User: What chemical problem does this site on the Caldisphaera DUF371 domain-containing protein pose for a 93-residue minibinder?

Target: MQEKEFISRWFTFKAYGHKNVRATHKTTIEITKDDYLTTRGDCIIGIKSEVSLNDFPKWLKEDIKKGNMILVVFCSKKNCDSLIGYGDSNLILNNETKIIFRKSNYIEPATALIKSNKAAADLDRNLIEELKNGGELIVMITTINFKIW

Starting binder: MELRVRFPPRVRKLGRSREEDAFRLAARQLIEAARAPGIRIERATFRFRRLSPTLYRFTITFREGGERYRIQIEMTEEELELLARAARSRRRR

The predicted pose of the binder on its target:
Amino acid sequence: MQEKEFISRWFTFKAYGHKNVRATHKTTIEITKDDYLTTRGDCIIGIKSEVSLNDFPKWLKEDIKKGNMILVVFCSKKNCDSLIGYGDSNLILNNETKIIFRKSNYIEPATALIKSNKAAADLDRNLIEELKNGGELIVMITTINFKIW
Amino acid sequence: MELRVRFPPRVRKLGRSREEDAFRLAARQLIEAARAPGIRIERATFRFRRLSPTLYRFTITFREGGERYRIQIEMTEEELELLARAARSRRRR
């Protein structure tokens, strides 16, 4: 067992809010490379993302497929929120447009984590208001690796 | 839960800086992430170390349920600054 297998890193990327961000979906959160958002996209909190799931580095994808606990931090200019979810060995982690966080165990190619403790409706409303004004969204993702001794 | 934070001398010289605030927030978030809700963490110790001009290592050691745990996470200066921003927003109520 090598010590660096227990060292976590952050993966950080930028997206943007939009006037149609509602963040009322009760089971998912989505971030997309698309440059549009209608009010039907009530799980989407960020558009024009710098990355999709395909752009996740190999070390992050490997950690996610090990089933590690995942911490995601969302920040606008003045407000932040966070969620905890889990990886899973059955995650596909292959989508060129989207990143989806799910409360359920449902897996599709864009699913980055499951068993999330928060969906879009659970995020801090002050954060959502900044995103509705078109503000910048910073997303930071890390996996938690425990060593017991 | 009581948190004890230990900084290396160079970080301690910077003191109550943005880096210290980000470190404390990251520590709290990581401890919360590490355990299911409702589980009491008995004691946690945090160490912060600069590995290079742009890279830091954050180490948490803690006990829960009679077991000892270690979490190590590396972050860039930019990531540390983002966490500092988050720490300031949470302290404003």
């Amino acid at each position: 067992m090598q010590e660096k297998e227990f060292i976590s890193r952050w993966f950080t990327f930028k997206a943007y809010g939009h006037k149609n961000v509602r963040a009322t979906h009760k089971t998912t959160i989505e971030i997309t490379k698309d440059d549009y958002l209608t009010t039907r996209g009530d799980c989407i909190i960020g558009i024009k993302s710098e990355v999709s799931l395909n752009d996740f580095p190999k070390w992050l994808k490997e950690d996610i497929k090990k089933g590690n606990m995942i911490l995601v931090v969302f920040c606008s200019k003045k407000n932040c929120d966070s969620l905890i979810g889990y990886g899973d060995s059955n995650l596909i982690l292959n989508n060129e447009t989207k990143i989806i966080f799910r409360k359920s165990n449902y897996i599709e190619p864009a699913t980055a984590l499951i068993k999330s403790n928060k969906a879009a409706a659970d995020l801090d409303r002050n954060l959502i208001e900044e995103l509705k004004n078109g503000g910048e969204l910073i997303v930071m993702i890390t996996t938690i690796n425990f060593k017991i001794w | 839960m009581e948190l004890r934070v230990r900084f290396p001398p160079r970080v301690r010289k910077l003191g109550r800086s943005r880096e210290e605030d980000a470190f404390r927030l990251a520590a709290r978030q990581l401890i919360e992430a590490a355990r299911a809700p409702g589980i009491r963490i008995e004691r946690a110790t945090f160490r912060f170390r600069r590995l290079s001009p742009t890279l830091y290592r954050f180490t948490i050691t803690f006990r829960e349920g009679g077991e000892r745990y270690r979490i190590q996470i590396e972050m860039t200066e930019e990531e540390l600054e983002l966490l500092a921003r988050a720490a300031r927003s949470r302290r404003r109520r």

Expert: The target's strands and loops present aromatic and aliphatic side chains among polar groups. A binder has to cover the greasy patches while giving partners to any polar atoms it buries. The starting design approaches them with helix 1, helix 2 and strand 4. Every structure and binding outcome here is computed, not measured.

User: Is Glu67→Gln/Glu79→Gln something I'd regret ordering, binding-wise?

Expert: Binder Glu67, on strand 4, touches target Ile148. Binder Glu79, on helix 2, lies against target Trp10 and Met140 and hydrogen-bonds to Thr12. You probably would, as predicted binding gets worse. Both glutamines keep those contacts, so lost charge may matter, though neither swap is tested alone. The starting design remains the template, the best so far, on which each variant is built.

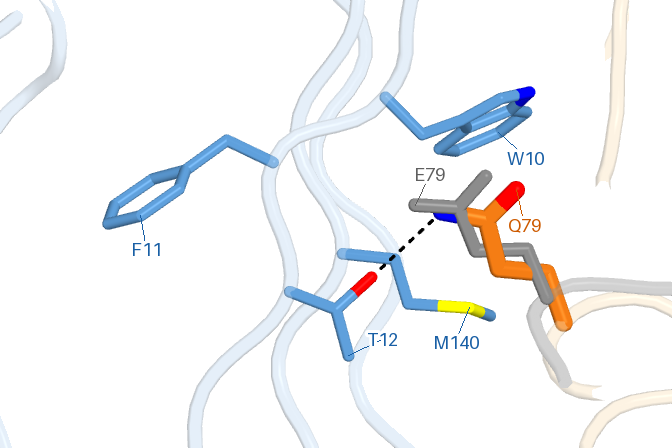
Glu79→Gln near target Trp10, Thr12 and Met140, with the old side chain gray, the new orange and target residues blue. Dashes in these pictures mark polar contacts in a single prediction; the text goes by what most predictions agree on, which may be fewer bonds.

User: What would you expect Glu79→Phe/Ser89→Tyr to do to binding, if anything?

Expert: Binder Glu79 bonds to target Thr12, while binder Ser89, further along helix 2, grazes target Lys78, Asn79 and Cys80. I'd expect far weaker binding. The variant cannot be placed reliably. Phenylalanine cannot supply the hydrogen bond, but either ring could be responsible.

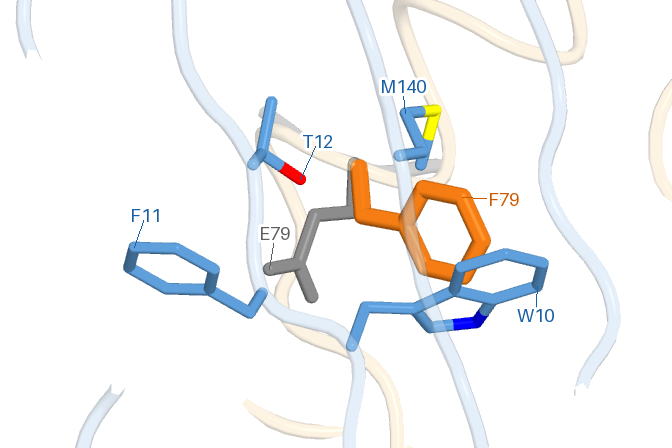
Glu79→Phe laid onto the earlier pose, near target Trp10, Thr12 and Met140.

User: I'm thinking about Ala34→Gln/Glu79→Asn. Worth it?

Expert: Binder Ala34, on helix 1, touches target Phe146, and binder Glu79 reaches target Thr12. Probably not; binding is predicted to fall sharply. No dependable pose emerges. Asparagine may be too short for the bond, or glutamine may fit poorly beside the aromatic ring.

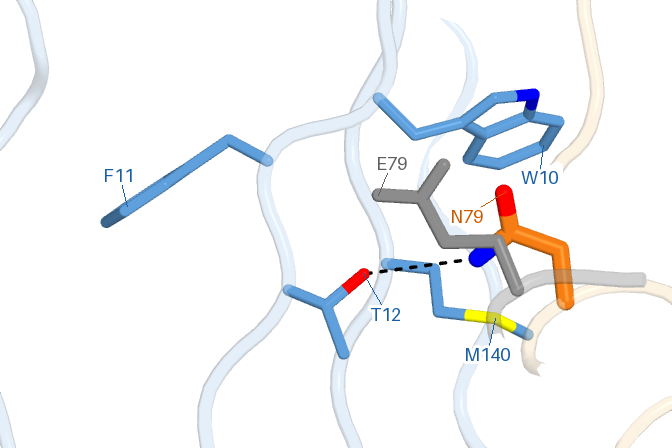
Glu79→Asn with target Trp10, Thr12 and Met140.

User: Does Gln72→Leu/Glu74→Ser bind better or worse than the template?

Expert: Both original strand 4 residues touch target Ile7 and pair their backbones with Ser8. The prediction is worse, with the binding geometry uncertain. Side chains can influence how a strand lies, so the swaps may disturb that pairing indirectly.

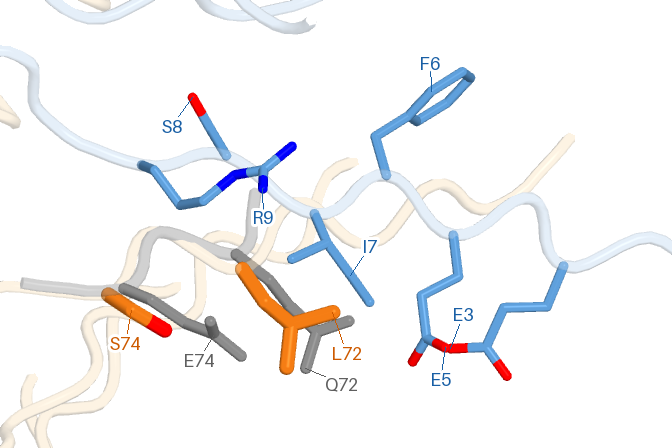
Gln72→Leu/Glu74→Ser beside target Phe6, Ile7, Ser8 and Arg9.

User: Does Pro37→Glu/Leu82→Thr weaken the interaction?

Expert: Binder Pro37, on helix 1, has no lasting contact; binder Leu82, on helix 2, rests on target Ile138 and Met140. No, the predicted interaction tightens. Glu37 meets target Met69, Tyr86 and Phe146 and hydrogen-bonds to Tyr86, while Thr82 keeps leucine's partners and adds target Cys75. A new anchor for helix 1 is a plausible reason, although either swap could contribute. Both enter the template.

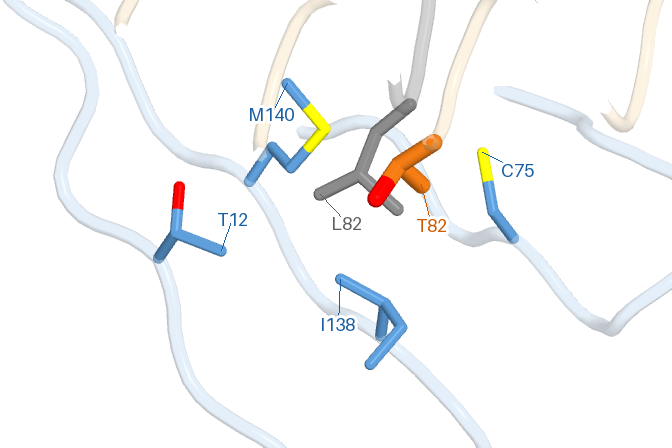
Leu82→Thr among target Cys75, Ile138 and Met140.

User: Consider Ala36→Arg/Ala86→Leu. Does it raise, lower or preserve binding?

Expert: Binder Ala36, on helix 1, touches target Ile84; binder Ala86, on helix 2, touches target Asn79 and Cys80. The pair lowers predicted binding. Arginine meets target Tyr86, and leucine meets Val73 and Cys80 through Ser82. The binder shifts and loses other helix 1 contacts, suggesting that added bulk displaces it.

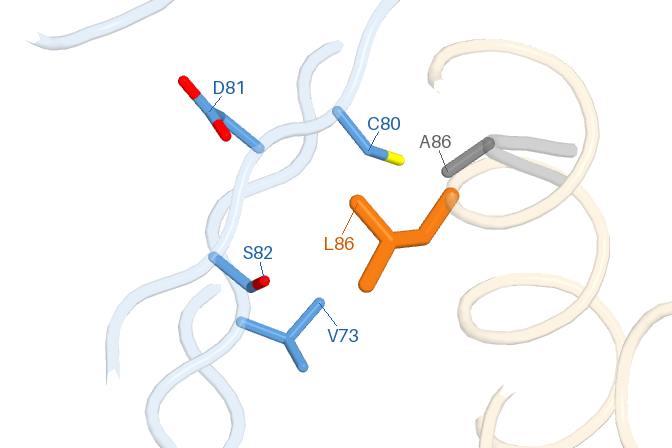
Ala86→Leu near target Val73, Cys80 and Ser82, with the old binder laid onto the new pose.

User: Would I regret ordering Arg85→Ile?

Expert: Binder Arg85, on helix 2, only brushes target Lys77. Probably, since modelled binding worsens. Isoleucine makes equally little contact, yet the binder moves and helix 1 loses packing against target Cys80, Ser82 and Ile84. The local contacts don't explain why.

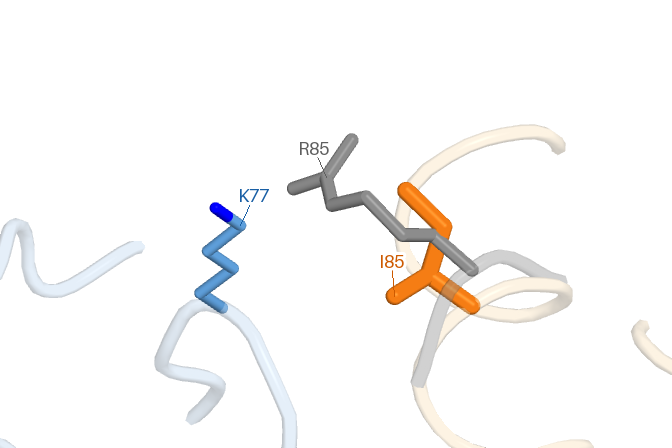
Arg85→Ile beside target Lys77.

User: What should I expect from Gln29→Ser/Met75→Trp?

Expert: Binder Gln29, on helix 1, touches target Leu71 and hydrogen-bonds to Ser82; binder Met75, on strand 4, leans on target Trp10. Expect much weaker binding. Serine keeps only the Leu71 contact, and tryptophan still meets Trp10. The lost bond, the bulky ring or both may be to blame.

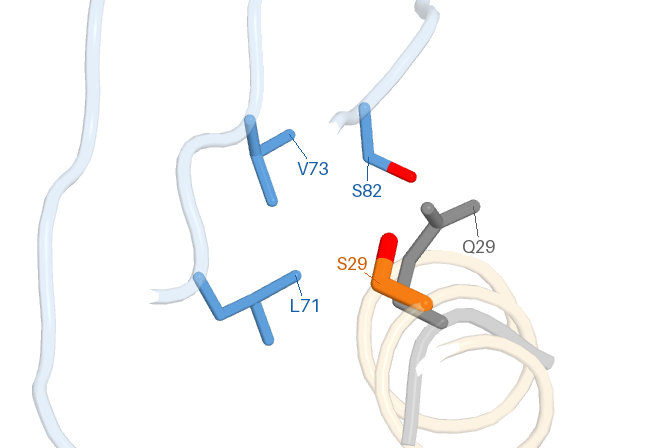
Gln29→Ser with target Leu71, Val73 and Ser82.

User: Is Glu79→Tyr worth a try?

Expert: Binder Glu79 fits against target Trp10, Met140 and its hydrogen-bond partner Thr12. Probably not; a large drop in binding is predicted. Tyrosine retains the first two but loses Thr12, and neighbouring helix 2 residues lose packing on target Ile138 and Met140. This lone swap suggests that a ring cannot replace a well-placed carboxylate here.

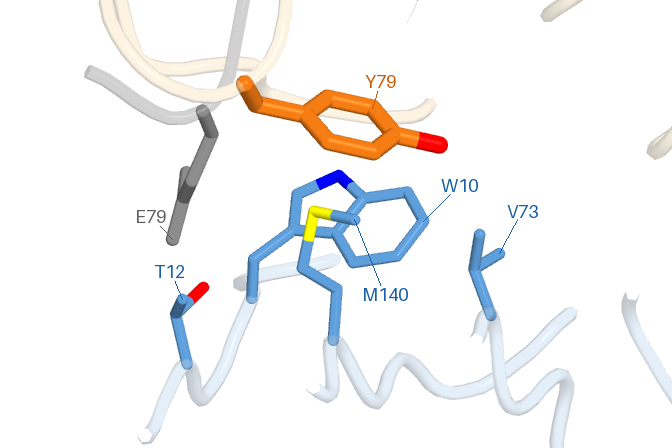
Glu79→Tyr among target Trp10, Thr12, Val73 and Met140.

User: Tell me whether Glu79→Pro/Arg93→Met leaves binding better or worse.

Expert: Binder Glu79 hydrogen-bonds to target Thr12, as the binder's terminal Arg93 does to target Asn79. Far worse, by prediction. Proline touches only target Met140, and methionine finds no stable partner. Losing both bonds probably hurts, and proline may also distort helix 2.

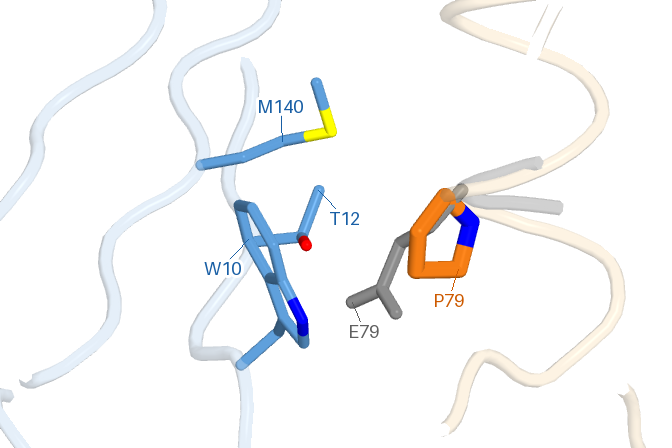
Glu79→Pro with target Trp10, Thr12 and Met140.

User: Does Ala33→Arg/Arg70→Glu weaken the interaction?

Expert: Binder Ala33, on helix 1, sits against target Ile84. Binder Arg70, on strand 4, touches target Trp149 and pairs backbones with Lys147, despite their like charges. Yes, predicted binding weakens greatly. Arg33 bonds to the backbones of target Ile84 and Lys115, but the pose changes, and Glu70 ends up near target Glu3 without its old partners. Crowding, repulsion and lost strand pairing could all contribute.

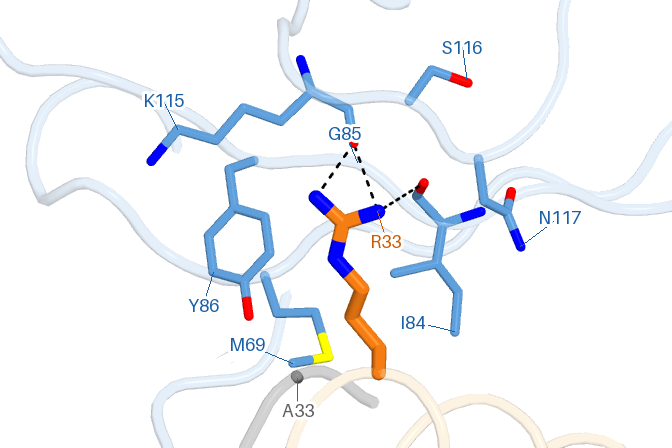
Ala33→Arg near target Met69, Ile84, Tyr86 and Lys115, with the old binder laid onto the new pose.

User: Consider Glu74→Ile/Arg93→His. Does binding rise, fall or hold?

Expert: Binder Glu74 touches target Ile7 and pairs with Ser8; binder Arg93 bonds to target Asn79. Computed binding falls. Isoleucine trades target Ile7 for Arg9 and adds a backbone bond to Trp10, while histidine makes no steady contact. The binder shifts, and lost helix 1 packing may outweigh the extra pairing.

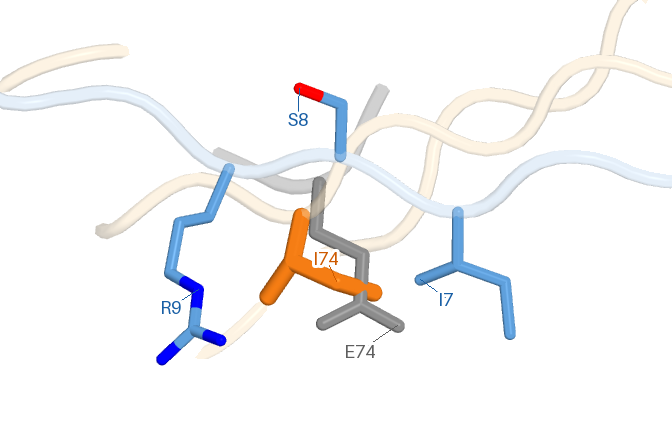
Glu74→Ile beside target Ile7, Ser8 and Arg9.

User: Is Phe62→Leu an order I'd regret?

Expert: Binder Phe62, on strand 3, rests against target Phe146. Probably, as predicted binding declines. Leucine scarcely reaches that ring, and binder Arg70 loses its backbone bond to target Lys147. The aromatic pair may help hold the target's tail against the binder.

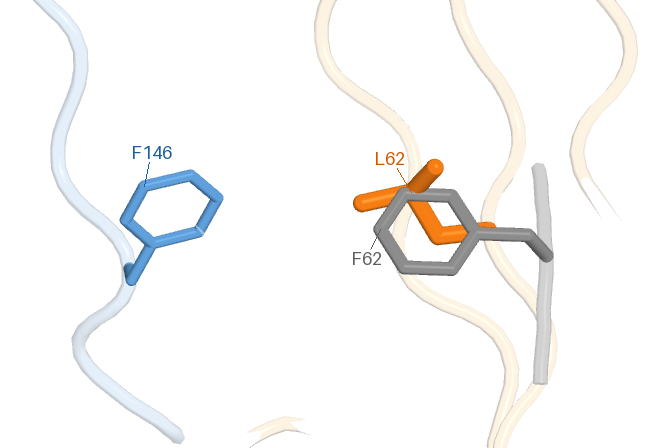
Phe62→Leu beside target Phe146.

User: What would Met75→Glu do to binding strength?

Expert: Binder Met75 lies against target Trp10. The swap is predicted to weaken binding severely, and leaves no trustworthy pose. A likely cause is the cost of stripping water from a carboxylate where a nonpolar chain covered the ring.

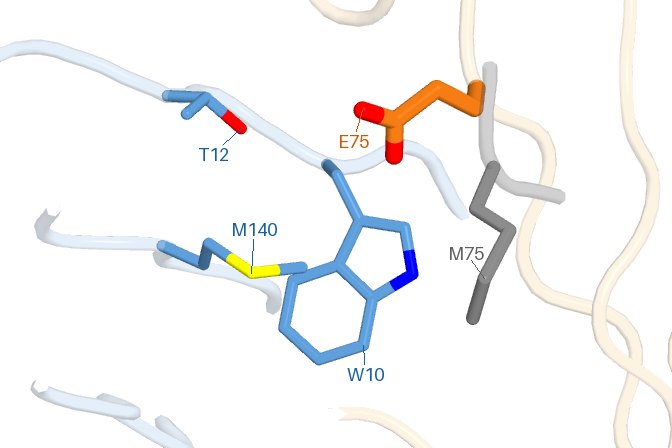
Met75→Glu with target Trp10, Thr12 and Met140.

User: I'm thinking about Gln29→Leu/Ala36→Arg. Worth it?

Expert: Binder Gln29 contacts target Leu71 and bonds to Ser82; binder Ala36 touches target Ile84. Probably, yes: a gain in binding is predicted. Leucine lightly brushes target Leu71, Val73, Ser82 and Ile84, so glutamine's bond appears dispensable. Arginine keeps the Ile84 contact and bonds to the backbones of target Ile84 and Lys115, perhaps securing helix 1. It also appears in a losing variant with Ala86→Leu, so its companion seems to matter. Both swaps join the template.

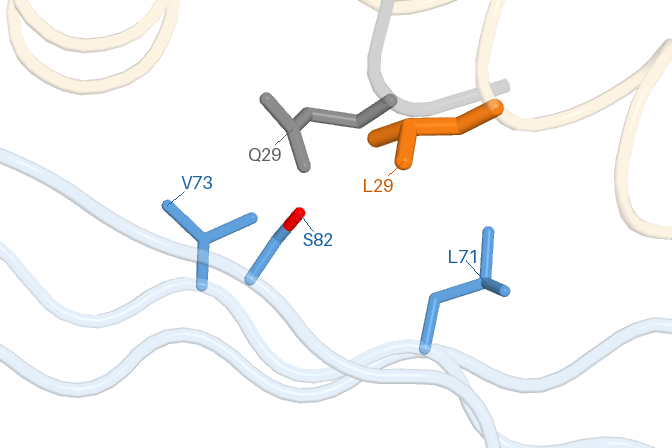
Gln29→Leu with target Leu71, Val73 and Ser82.

User: Is Glu74→Asp better or worse than that template?

Expert: Here binder Glu74 only pairs backbones with target Ser8. Predicted binding is better. Aspartate keeps the pairing and packs against target Ile7. Further along strand 4, the binder gains a backbone bond to target Trp149 and contact with Ile148, though a salt bridge to Glu3 disappears. The shorter acid may let the strand settle more snugly, and it is carried forward.

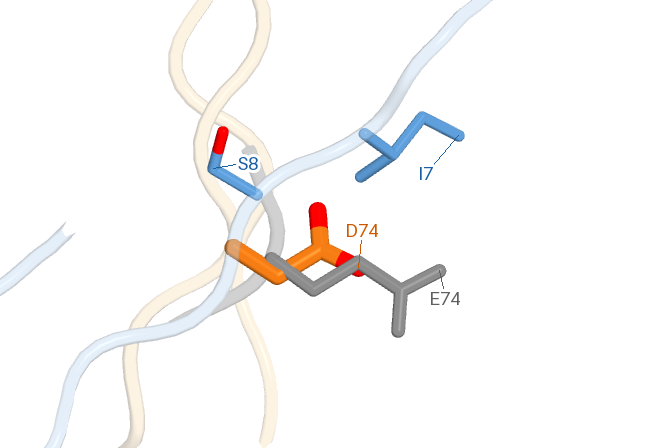
Glu74→Asp beside target Ile7 and Ser8.

User: Does Thr61→Asn/Ala86→Leu weaken the interaction?

Expert: Binder Thr61, on strand 3, touches target Trp149, and binder Ala86 touches target Asn79. Yes, the modelled interaction weakens. Asparagine merely grazes target Glu3, while leucine reaches Val73, Cys80 and Asp81. Both variants containing Leu86 shift the pose, hinting that it is too large, though neither isolates it.

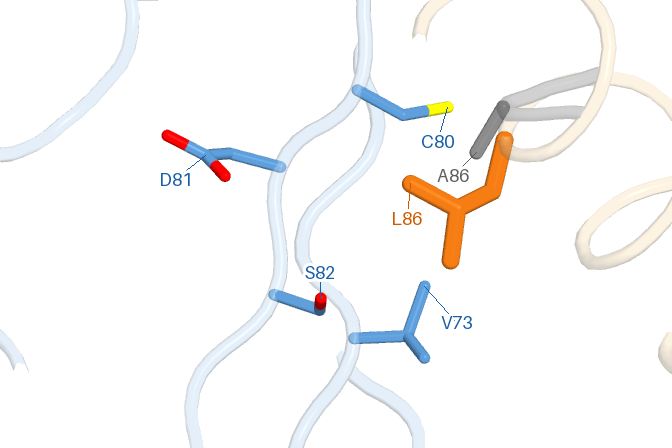
Ala86→Leu near target Val73, Cys80 and Asp81, with the old binder laid onto the new pose.

User: Consider Gln72→Ala/Arg85→Ile. Does it raise, lower or preserve binding?

Expert: Binder Gln72 touches target Ile7 and pairs with Ser8; binder Arg85 now rests on target Lys77. Predicted binding is roughly preserved. In a shifted pose, alanine keeps glutamine's contacts and adds a backbone bond to target Phe6, while isoleucine meets Lys78 and Cys80. Arg85→Ile loses when tried alone, so alanine or the newer template may compensate. The template is unchanged.

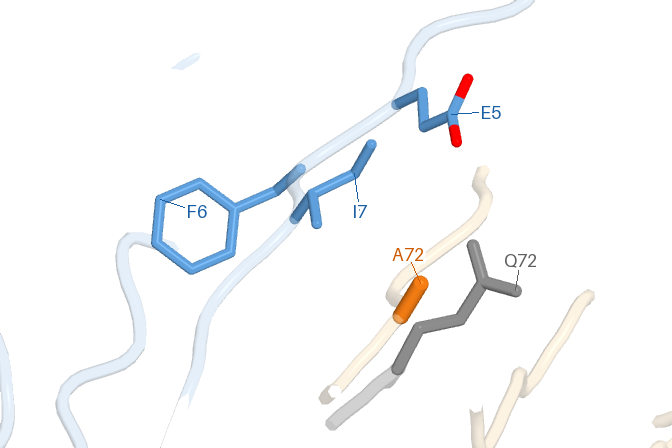
Gln72→Ala beside target Glu5, Phe6 and Ile7.

User: Which design comes out best overall?

Expert: The one carrying Gln29→Leu/Ala36→Arg/Pro37→Glu/Glu74→Asp/Leu82→Thr. It is predicted to bind far better than the start, with a confidently modelled interface.

Final binder: MELRVRFPPRVRKLGRSREEDAFRLAARLLIEAARREGIRIERATFRFRRLSPTLYRFTITFREGGERYRIQIDMTEEELETLARAARSRRRR

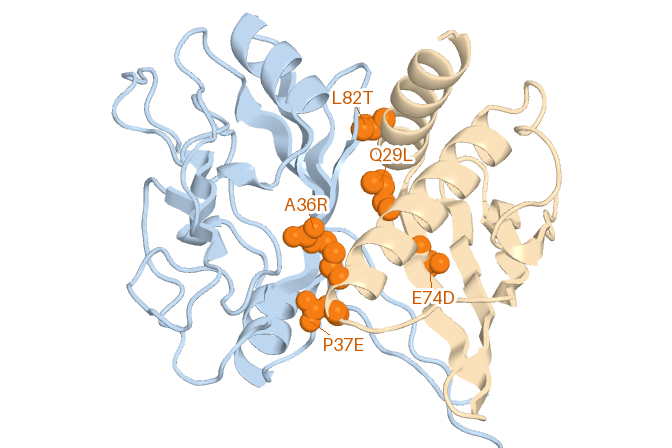
The final complex, with the target pale blue, the binder pale orange and side chains that differ from the start as orange spheres.

User: So what does this target want from a binder?

Expert: The predictions favor a strand 4 that pairs its backbone with target Ser8, Lys147 and Trp149, with a short acid at binder position 74. They also favor nonpolar cover for the target's rings: binder Met75 on target Trp10, and aromatic binder Phe62 on target Phe146. On helix 2, they favor Glu79 bonding to target Thr12, since every variant replacing it fares worse.

Support for the other positions comes from paired swaps. On helix 1, the favored design sets Leu29 near target Val73, with long polar Arg36 and Glu37 bonding around target Asn117 and Tyr86 in the final model. It has threonine at binder position 82 and keeps small alanines at 33 and 86. The predictions argue against rings or proline at 79, a carboxylate at 75, and bulk that gains local contacts while moving the rest of the binder out of place.